Designing a minibinder against a Plasticicumulans cache domain protein

Our target is a single cache domain-containing protein from Plasticicumulans.

Target sequence: MKAVKFLSALMTSTVLAFSMVSAAHAWSTEKEARTLLKDAETYIQEKGQEAALAEFSKNPGPFVRNDLYVFALDEKGNYLASGADSRLIGKPIMAADAAGNPVGPRILEVANKSPAGGDVEYMWLNRSVNKVQKKVSHVKRVGDIVIGVGNYLPNN

Starting binder, 88 residues: MTEEEEGLELIEELEEIRDQLLGAMKEGPKQSYSEFKKLLDEYYALYRKVAKMKGMSKRVRKRVESLIVQIIALIAQLMEYIDPNDEN

The two are predicted to dock like this:
Amino acid sequence: MKAVKFLSALMTSTVLAFSMVSAAHAWSTEKEARTLLKDAETYIQEKGQEAALAEFSKNPGPFVRNDLYVFALDEKGNYLASGADSRLIGKPIMAADAAGNPVGPRILEVANKSPAGGDVEYMWLNRSVNKVQKKVSHVKRVGDIVIGVGNYLPNN
Amino acid sequence: MTEEEEGLELIEELEEIRDQLLGAMKEGPKQSYSEFKKLLDEYYALYRKVAKMKGMSKRVRKRVESLIVQIIALIAQLMEYIDPNDEN
């Protein structure tokens, strides 16, 4: 009888924790993505590039919010930081559009074209729901690096 | 086997490759290059079959194309973790 109540409490607690994770599973809006991008830019300005890159790569961390994270690229399109997975640092971004064309060069071009940066669409695995979905990344140049935050859109 | 039945069989094979690639994404940097290349070779063989097909219904074609897009995106992301010249 105690073991059954203990297992029920564990299952209830697990369900509540999963329900809270499922509520956080609602993928984030464009406004939230742009807010995180702005916060990342401000952090670079206030704390410097090296400190910011280290913070961007922490997961969990202040620059990972729900399904949003910051990524940073050098001039060649290699990762300087990733809130998705810090093991990507030093590797080239390999994102591709639906036709299989690499989008790394387009991210750099769009980020460098104006001080406000711009948006790039590509297909990406949404690990929150384990589905490939269309992603819009908001990208801009800050000093010598490009930073970005992407939000998912429905497929179809 | 009819072309419609062949198309449905291709969907099953593409779904299997897509599911194996999703599994490989969970491994990330632990994914071996040889295992990834095996999946890539299997996909390429299937893609050649798709390129030869002429009689797929609109429904089958739409499903096949959706799977191809998903597979391409997963391959691209896995290549971020896997460098055949990386010996670490």
């Amino acid at each position: 009888m105690k073991a059954v109540k203990f297992l029920s409490a564990l299952m209830t607690s697990t369900v509540l924790a999963f329900s809270m994770v499922s509520a956080a599973h609602a993928w984030s809006t464009e406004k939230e993505a742009r807010t995180l991008l702005k916060d990342a830019e401000t952090y670079i300005q206030e704390k410097g590039q090296e400190a910011a890159l280290a913070e961007f790569s922490k997961n969990p961390g202040p620059f990972v919010r729900n399904d949003l994270y910051v990524f940073a690229l050098d001039e060649k399109g290699n990762y300087l930081a990733s809130g998705a997975d810090s093991r990507l640092i030093g590797k080239p971004i390999m994102a591709a559009d639906a036709a299989g064309n690499p989008v790394g060069p387009r991210i750099l071009e769009v980020a460098n074209k104006s001080p406000a940066g711009g948006d790039v669409e590509y297909m990406w695995l949404n690990r929150s729901v384990n589905k490939v979905q269309k992603k819009v990344s908001h990208v801009k140049r800050v000093g010598d690096i490009v930073i970005g935050v992407g939000n998912y859109l429905p497929n179809n | 086997m009819t072309e419609e039945e062949e198309g449905l069989e291709l969907i099953e094979e593409l779904e299997e490759i897509r599911d194996q690639l999703l599994g490989a994404m969970k491994e990330g940097p632990k994914q071996s290059y040889s295992e990834f290349k095996k999946l890539l070779d299997e996909y390429y063989a299937l893609y050649r079959k798709v390129a030869k097909m002429k009689g797929m219904s609109k429904r089958v074609r739409k499903r096949v194309e959706s799977l191809i897009v998903q597979i391409i995106a997963l391959i691209a992301q896995l290549m971020e973790y896997i460098d055949p010249n990386d010996e670490n």

The site spans the target's Met94 to Pro102 loop, a strand surface around Met123, Trp124, Leu125 and Val132, and a neighboring patch with Asp85, Leu88 and Arg127. The binder meets it mainly through its third helix. Nobody has measured binding here: every structure and effect comes from computational prediction. All mutations are in the binder, and each mutant is built on the current lead and compared with it.

1. We begin with isoleucine 72 to methionine, which is predicted to reduce binding. Ile72, on the third helix, rests against the target's Gly100. With methionine there is no reliable pose to inspect, but a compact, branched side chain may suit that exposed backbone better than a long, flexible one. We keep isoleucine.

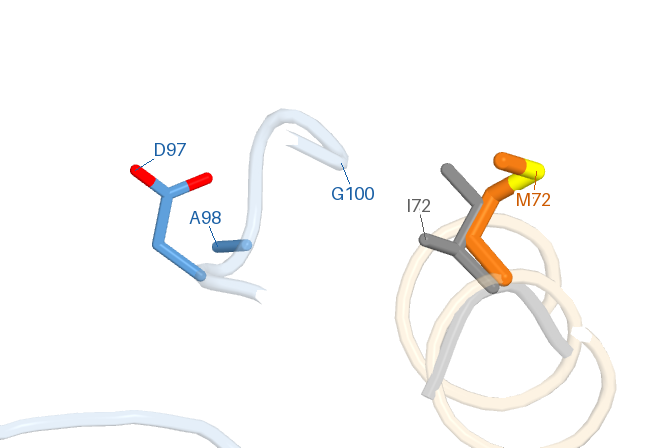
Isoleucine 72 (old, gray) to methionine (new, orange), laid onto the earlier pose, with the target's Asp97, Ala98 and Gly100 in blue. Dashes in these pictures mark polar contacts in a single prediction; the text counts only contacts that most of the models share.

2. Following glutamate 80 to glutamine, the binder is expected to bind much more tightly. Both side chains hydrogen-bond from the third helix to the target's Tyr79 and Met94 backbone. Packing, though, moves from the target's Tyr79 and Trp124 to Leu88 and Ile93, while Met94 stays in touch. A neutral amide is probably easier to bury among these greasy residues than a charge. This becomes the current lead.

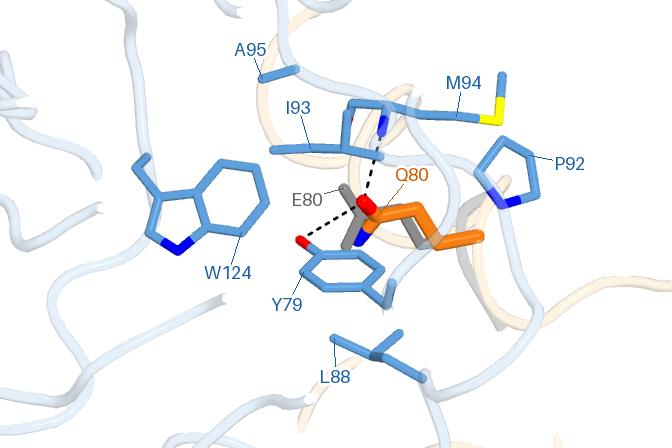
Glutamate 80 to glutamine, with the target's Tyr79, Leu88, Ile93, Met94 and Trp124.

3. Alanine 76 to phenylalanine likely makes a tighter binder. Alanine, one helical turn before position 80, reaches only the target's Ala95. The ring also covers Met94, Ala96 and Pro102, apparently filling a nonpolar stretch of the loop. We carry it forward.

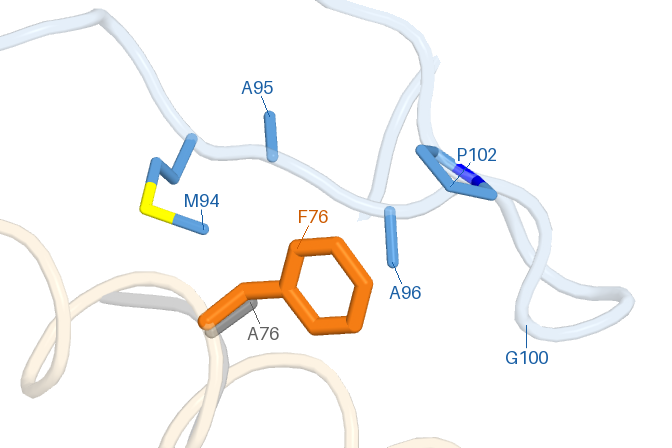
Alanine 76 to phenylalanine, with the target's Met94, Ala95, Ala96 and Pro102.

4. Lysine 26 to aspartate does essentially nothing to predicted binding. The lysine, on the first helix, has no lasting contact, whereas aspartate forms a salt bridge with the target's Arg127. Perhaps the pairing only repays the cost of displacing water from both charges. The current lead stands.

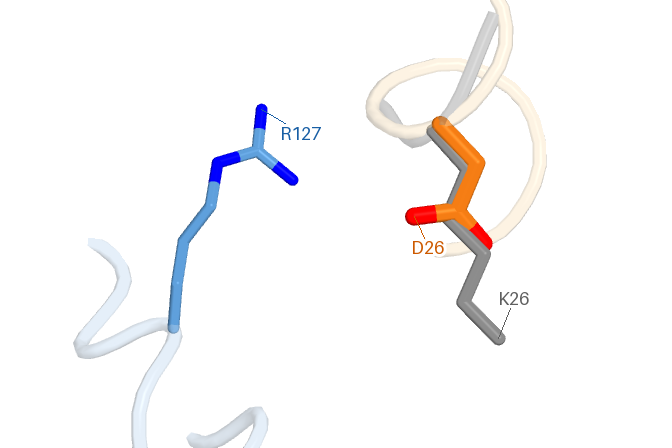
Lysine 26 to aspartate, with the target's Arg127.

5. With alanine 24 to phenylalanine, the binder should hold on about as tightly as before. Neither side chain at this first-helix position consistently reaches the target, so the ring has nothing there to cover. Alanine stays.

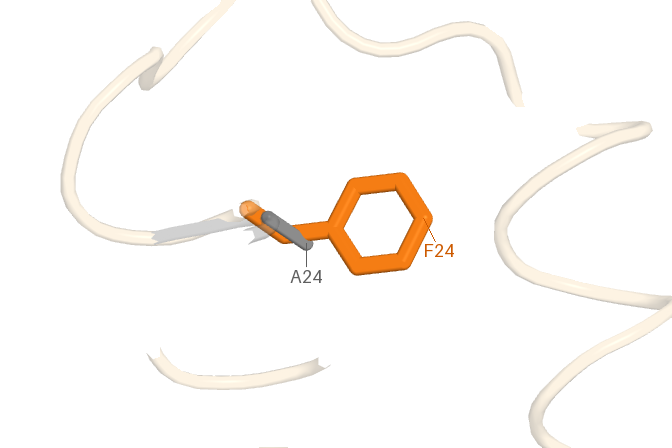
Alanine 24 to phenylalanine, with no target residue close enough to draw.

6. Methionine 79 to glutamate likely gives a far looser binder. Met79, on the third helix, lies against the target's Met94, which glutamate only grazes. We seem to be trading a hydrophobic contact for an unpartnered charge, and we keep methionine.

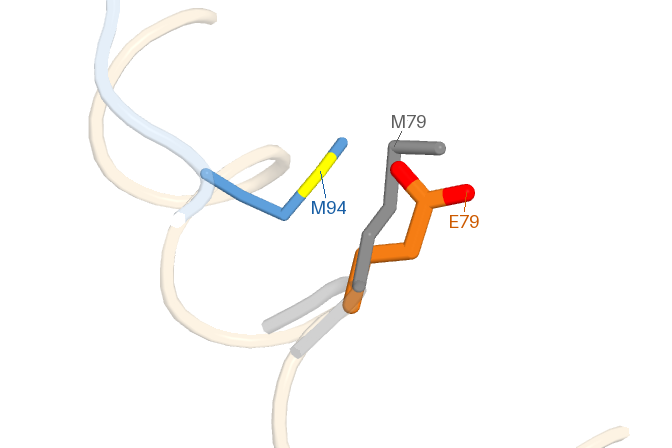
Methionine 79 to glutamate, with the target's Met94.

7. This mutant combines glutamate 13 to isoleucine, lysine 30 to aspartate and tyrosine 43 to phenylalanine, and predicted binding hardly moves. These positions, in the first helix, a loop and the second helix, make no sustained target contact before or after. The binder's Tyr81 gains a hydrogen bond to the target's Arg127, without evident benefit. None is kept.

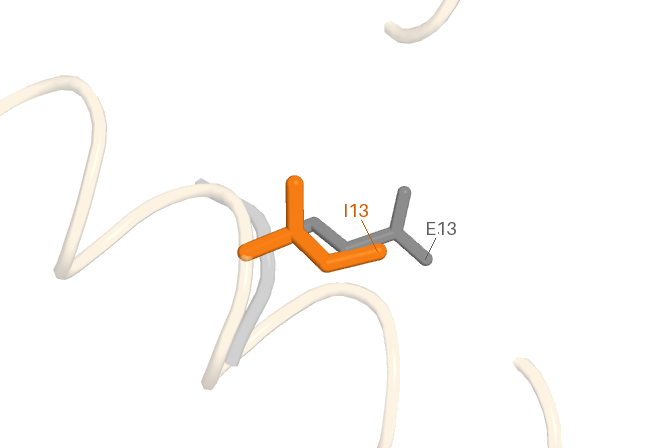
Glutamate 13 to isoleucine, with the old binder laid onto the new pose and no target residue near enough to draw.

8. After phenylalanine 76 to leucine, we expect much weaker binding. The ring spans the target's Met94, Ala95, Ala96 and Pro102; with leucine, the binder cannot be placed reliably. Even alanine allowed a pose, so lost bulk is not the whole story, and a flat shape may matter. Phenylalanine stays.

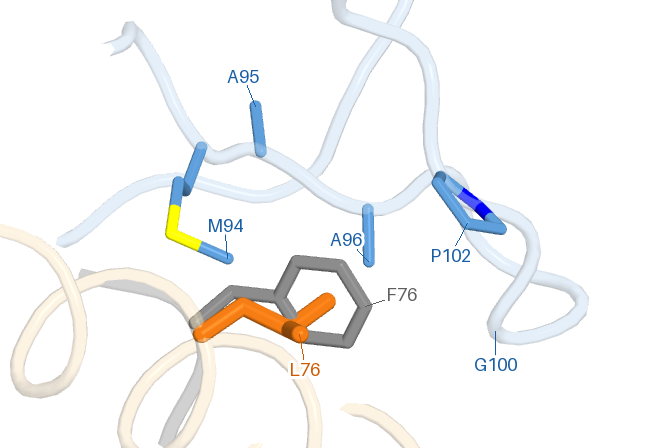
Phenylalanine 76 to leucine, laid onto the earlier pose, with the target's Met94, Ala95, Ala96 and Pro102.

9. Glutamine 77 to tyrosine likely loosens the binder greatly. From the third helix, glutamine touches the target's Trp124 and hydrogen-bonds to its Leu125 backbone. Tyrosine touches both residues but loses that bond. The binder's Leu74 also leaves Leu125, and its Gln80 lets go of the target's Tyr79. Extra packing apparently cannot replace a well-placed amide, so glutamine remains.

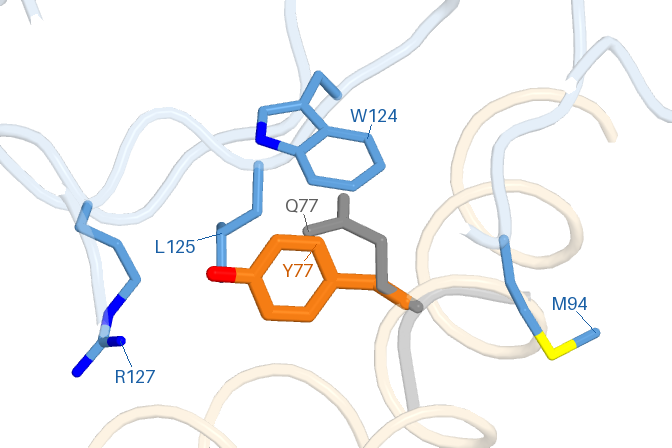
Glutamine 77 to tyrosine, with the old binder laid onto the new pose near the target's Trp124 and Leu125.

10. Methionine 25 to tyrosine sharply reduces predicted binding. Either side chain reaches from the first helix to the target's Leu125. Elsewhere, though, the binder's Pro29 leaves the target's Arg87, and its Gln80 trades the target's Tyr79 and Ile93 for the Lys91 backbone. The rigid ring may be nudging the binder out of register. We keep methionine.

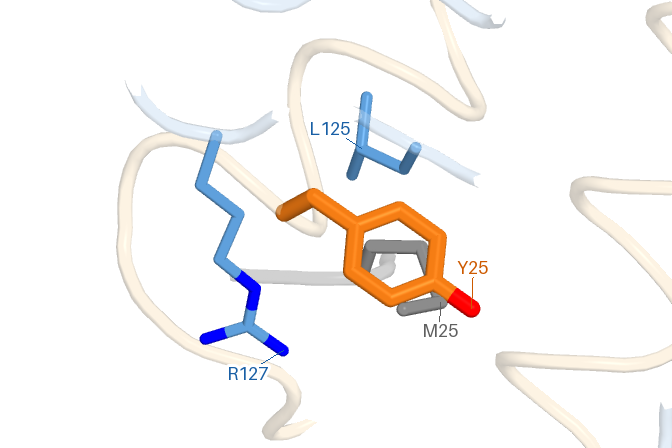
Methionine 25 to tyrosine, with the target's Leu125 and Arg127.

11. With leucine 74 to isoleucine, phenylalanine 76 to serine and tyrosine 81 to leucine, the binder is expected to bind far less tightly. These third-helix positions cover, respectively, the target's Leu125 and Val132, its Met94 loop, and its Asp85 and Leu88. The mutant has no dependable pose. Losing both rings is a plausible cause, but we cannot apportion blame. All are dropped.

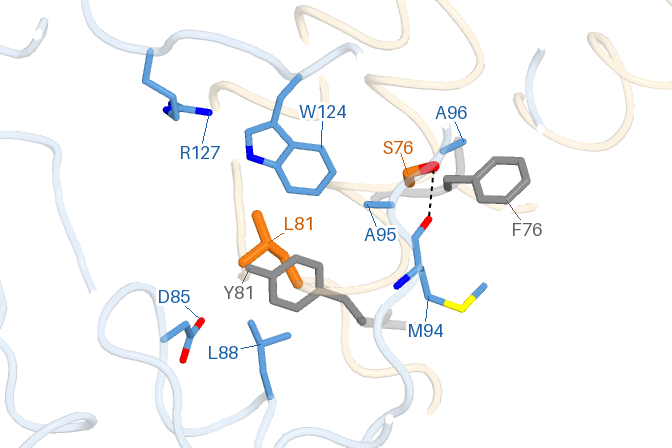
Phenylalanine 76 to serine and tyrosine 81 to leucine, with the target's Asp85, Leu88, Met94, Ala95 and Ala96.

12. Glutamine 80 to glutamate likely makes a much looser binder. This reversal retains the hydrogen bonds to the target's Tyr79 and Met94 backbone, but packing swings from Leu88 back toward Tyr79 and Trp124, and the binder's Phe76 loses the target's Ala95. Again, burying a charge looks costly. Glutamine stays.

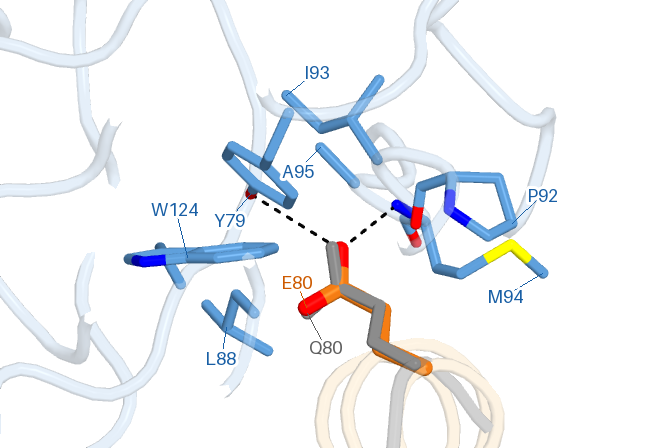
Glutamine 80 to glutamate, with the target's Tyr79, Leu88, Ile93, Met94 and Trp124.

13. Together, tyrosine 47 to lysine, methionine 56 to isoleucine and alanine 73 to valine greatly improve predicted binding. Lys47, on the second helix, newly touches the target's Ala99, while loop position 56 stays out of contact. On the third helix, valine adds the target's Val132 to alanine's Met123 contact. The pose shifts: the binder's Tyr44 hydrogen-bonds to the target's Gly100 backbone, and its Val69 settles onto Ala99 and Gly100. Gln80's bond to the target's Tyr79 disappears, so it seems dispensable. No single mutation can take the credit, and all three enter the current lead.

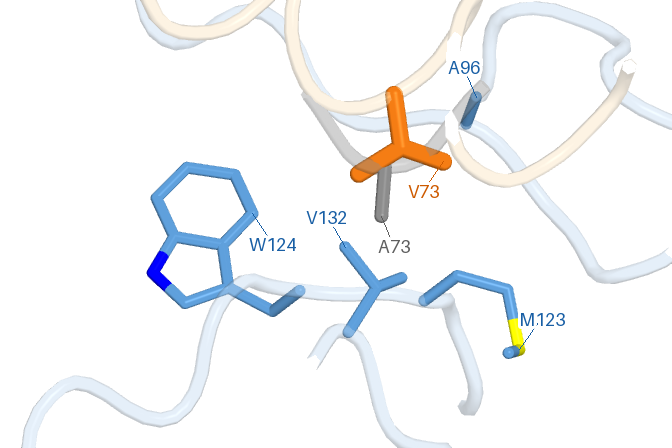
Alanine 73 to valine, with the old binder laid onto the new pose near the target's Met123, Trp124 and Val132.

14. Following isoleucine 72 to glutamine, the modelled binder holds on far less tightly. Glutamine still touches the target's Gly100, but the pose moves. The binder's Tyr44 loses its hydrogen bond to that glycine, Val69 leaves it too, and Phe76 slips off the target's Ala95. As with methionine, a longer, unbranched side chain seems to seat this loop poorly. Isoleucine remains.

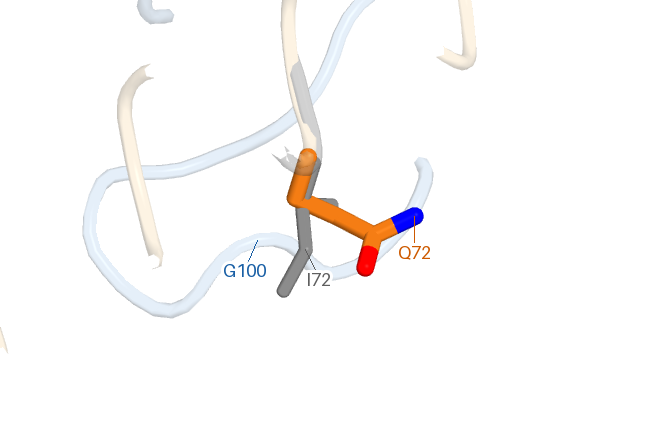
Isoleucine 72 to glutamine, with the target's Gly100.

15. Isoleucine 17 to methionine, lysine 47 to serine and leucine 74 to tyrosine likely make a far looser binder. Met17, on the first helix, gains the target's Leu7, but Ser47 gives up its Ala99. Tyr74 covers the target's Leu125 and Val132 as leucine does, yet the binder's Gln77 loses its bond to the Leu125 backbone. Crowding by the ring is possible, though the mutations are not separated. We keep none.

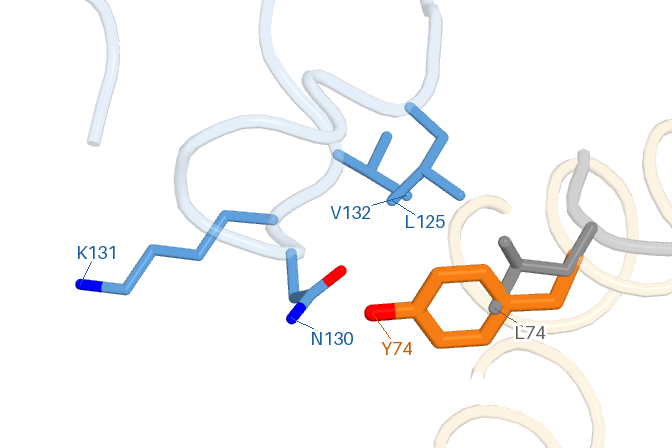
Leucine 74 to tyrosine, with the target's Leu125, Asn130, Lys131 and Val132.

16. Glutamate 27 to serine, tyrosine 44 to leucine and tyrosine 81 to phenylalanine reduce predicted binding greatly. Position 27, on the first helix, has no regular contact either way. Leu44, on the second, loses the hydrogen bond to the target's Gly100 backbone and merely brushes Ala99. Phe81 keeps its packing but, lacking a hydroxyl, loses hydrogen bonds to the target's Asp85 and Arg127. Either tyrosine, or both, could explain the drop. The current lead stands.

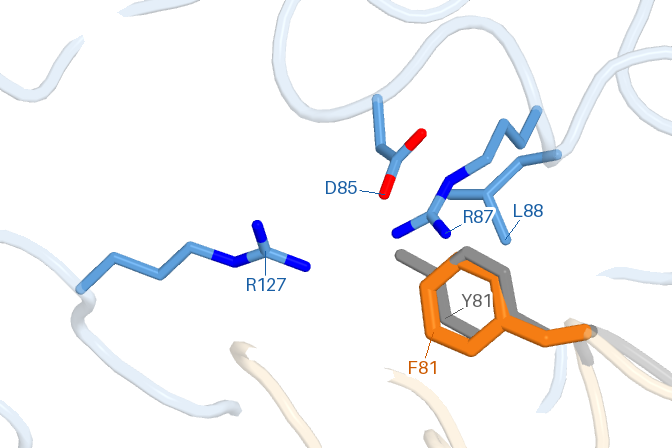
Tyrosine 81 to phenylalanine, with the target's Asp85, Arg87, Leu88 and Arg127.

The best design overall is mutant 13, carrying Lys47, Ile56, Val73, Phe76 and Gln80. It has a confidently modelled interface and is predicted to bind far better than the starting binder.

Final sequence: MTEEEEGLELIEELEEIRDQLLGAMKEGPKQSYSEFKKLLDEYYALKRKVAKMKGISKRVRKRVESLIVQIIVLIFQLMQYIDPNDEN

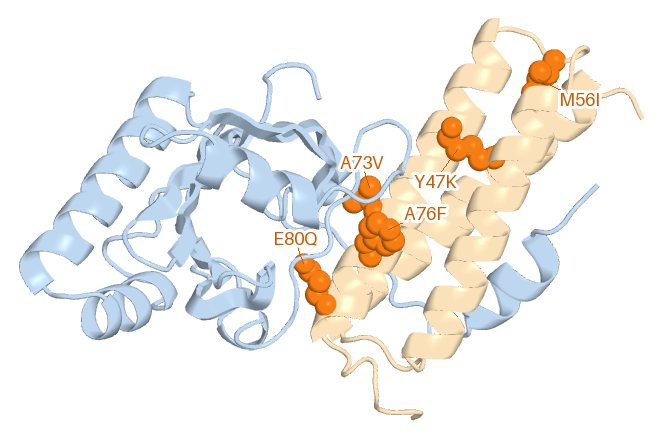
The whole final complex, with the target pale blue, the binder pale orange and side chains that differ from the start as orange spheres.

So what does this target want? The predictions favor a largely nonpolar third helix with neutral hydrogen-bonding groups. Against the target's Met94 to Pro102 loop, they favor branched Ile72, aromatic Phe76 and hydrophobic Met79. Glutamines at binder positions 77 and 80 engage the backbone of the target's Leu125 and Met94, and flexible Met25 suits Leu125.

Support for the binder's Val73 and Leu74 on the strands, Lys47 on the loop, and the hydrogen-bonding Tyr44 and Tyr81 comes only from combined mutations. The modelled contacts with the target's N-terminal residues are never tested in isolation.

The predictions argue against negative charge at binder positions 79 and 80, tyrosine at 25 or 77, long unbranched side chains at 72, and giving up the ring at 76.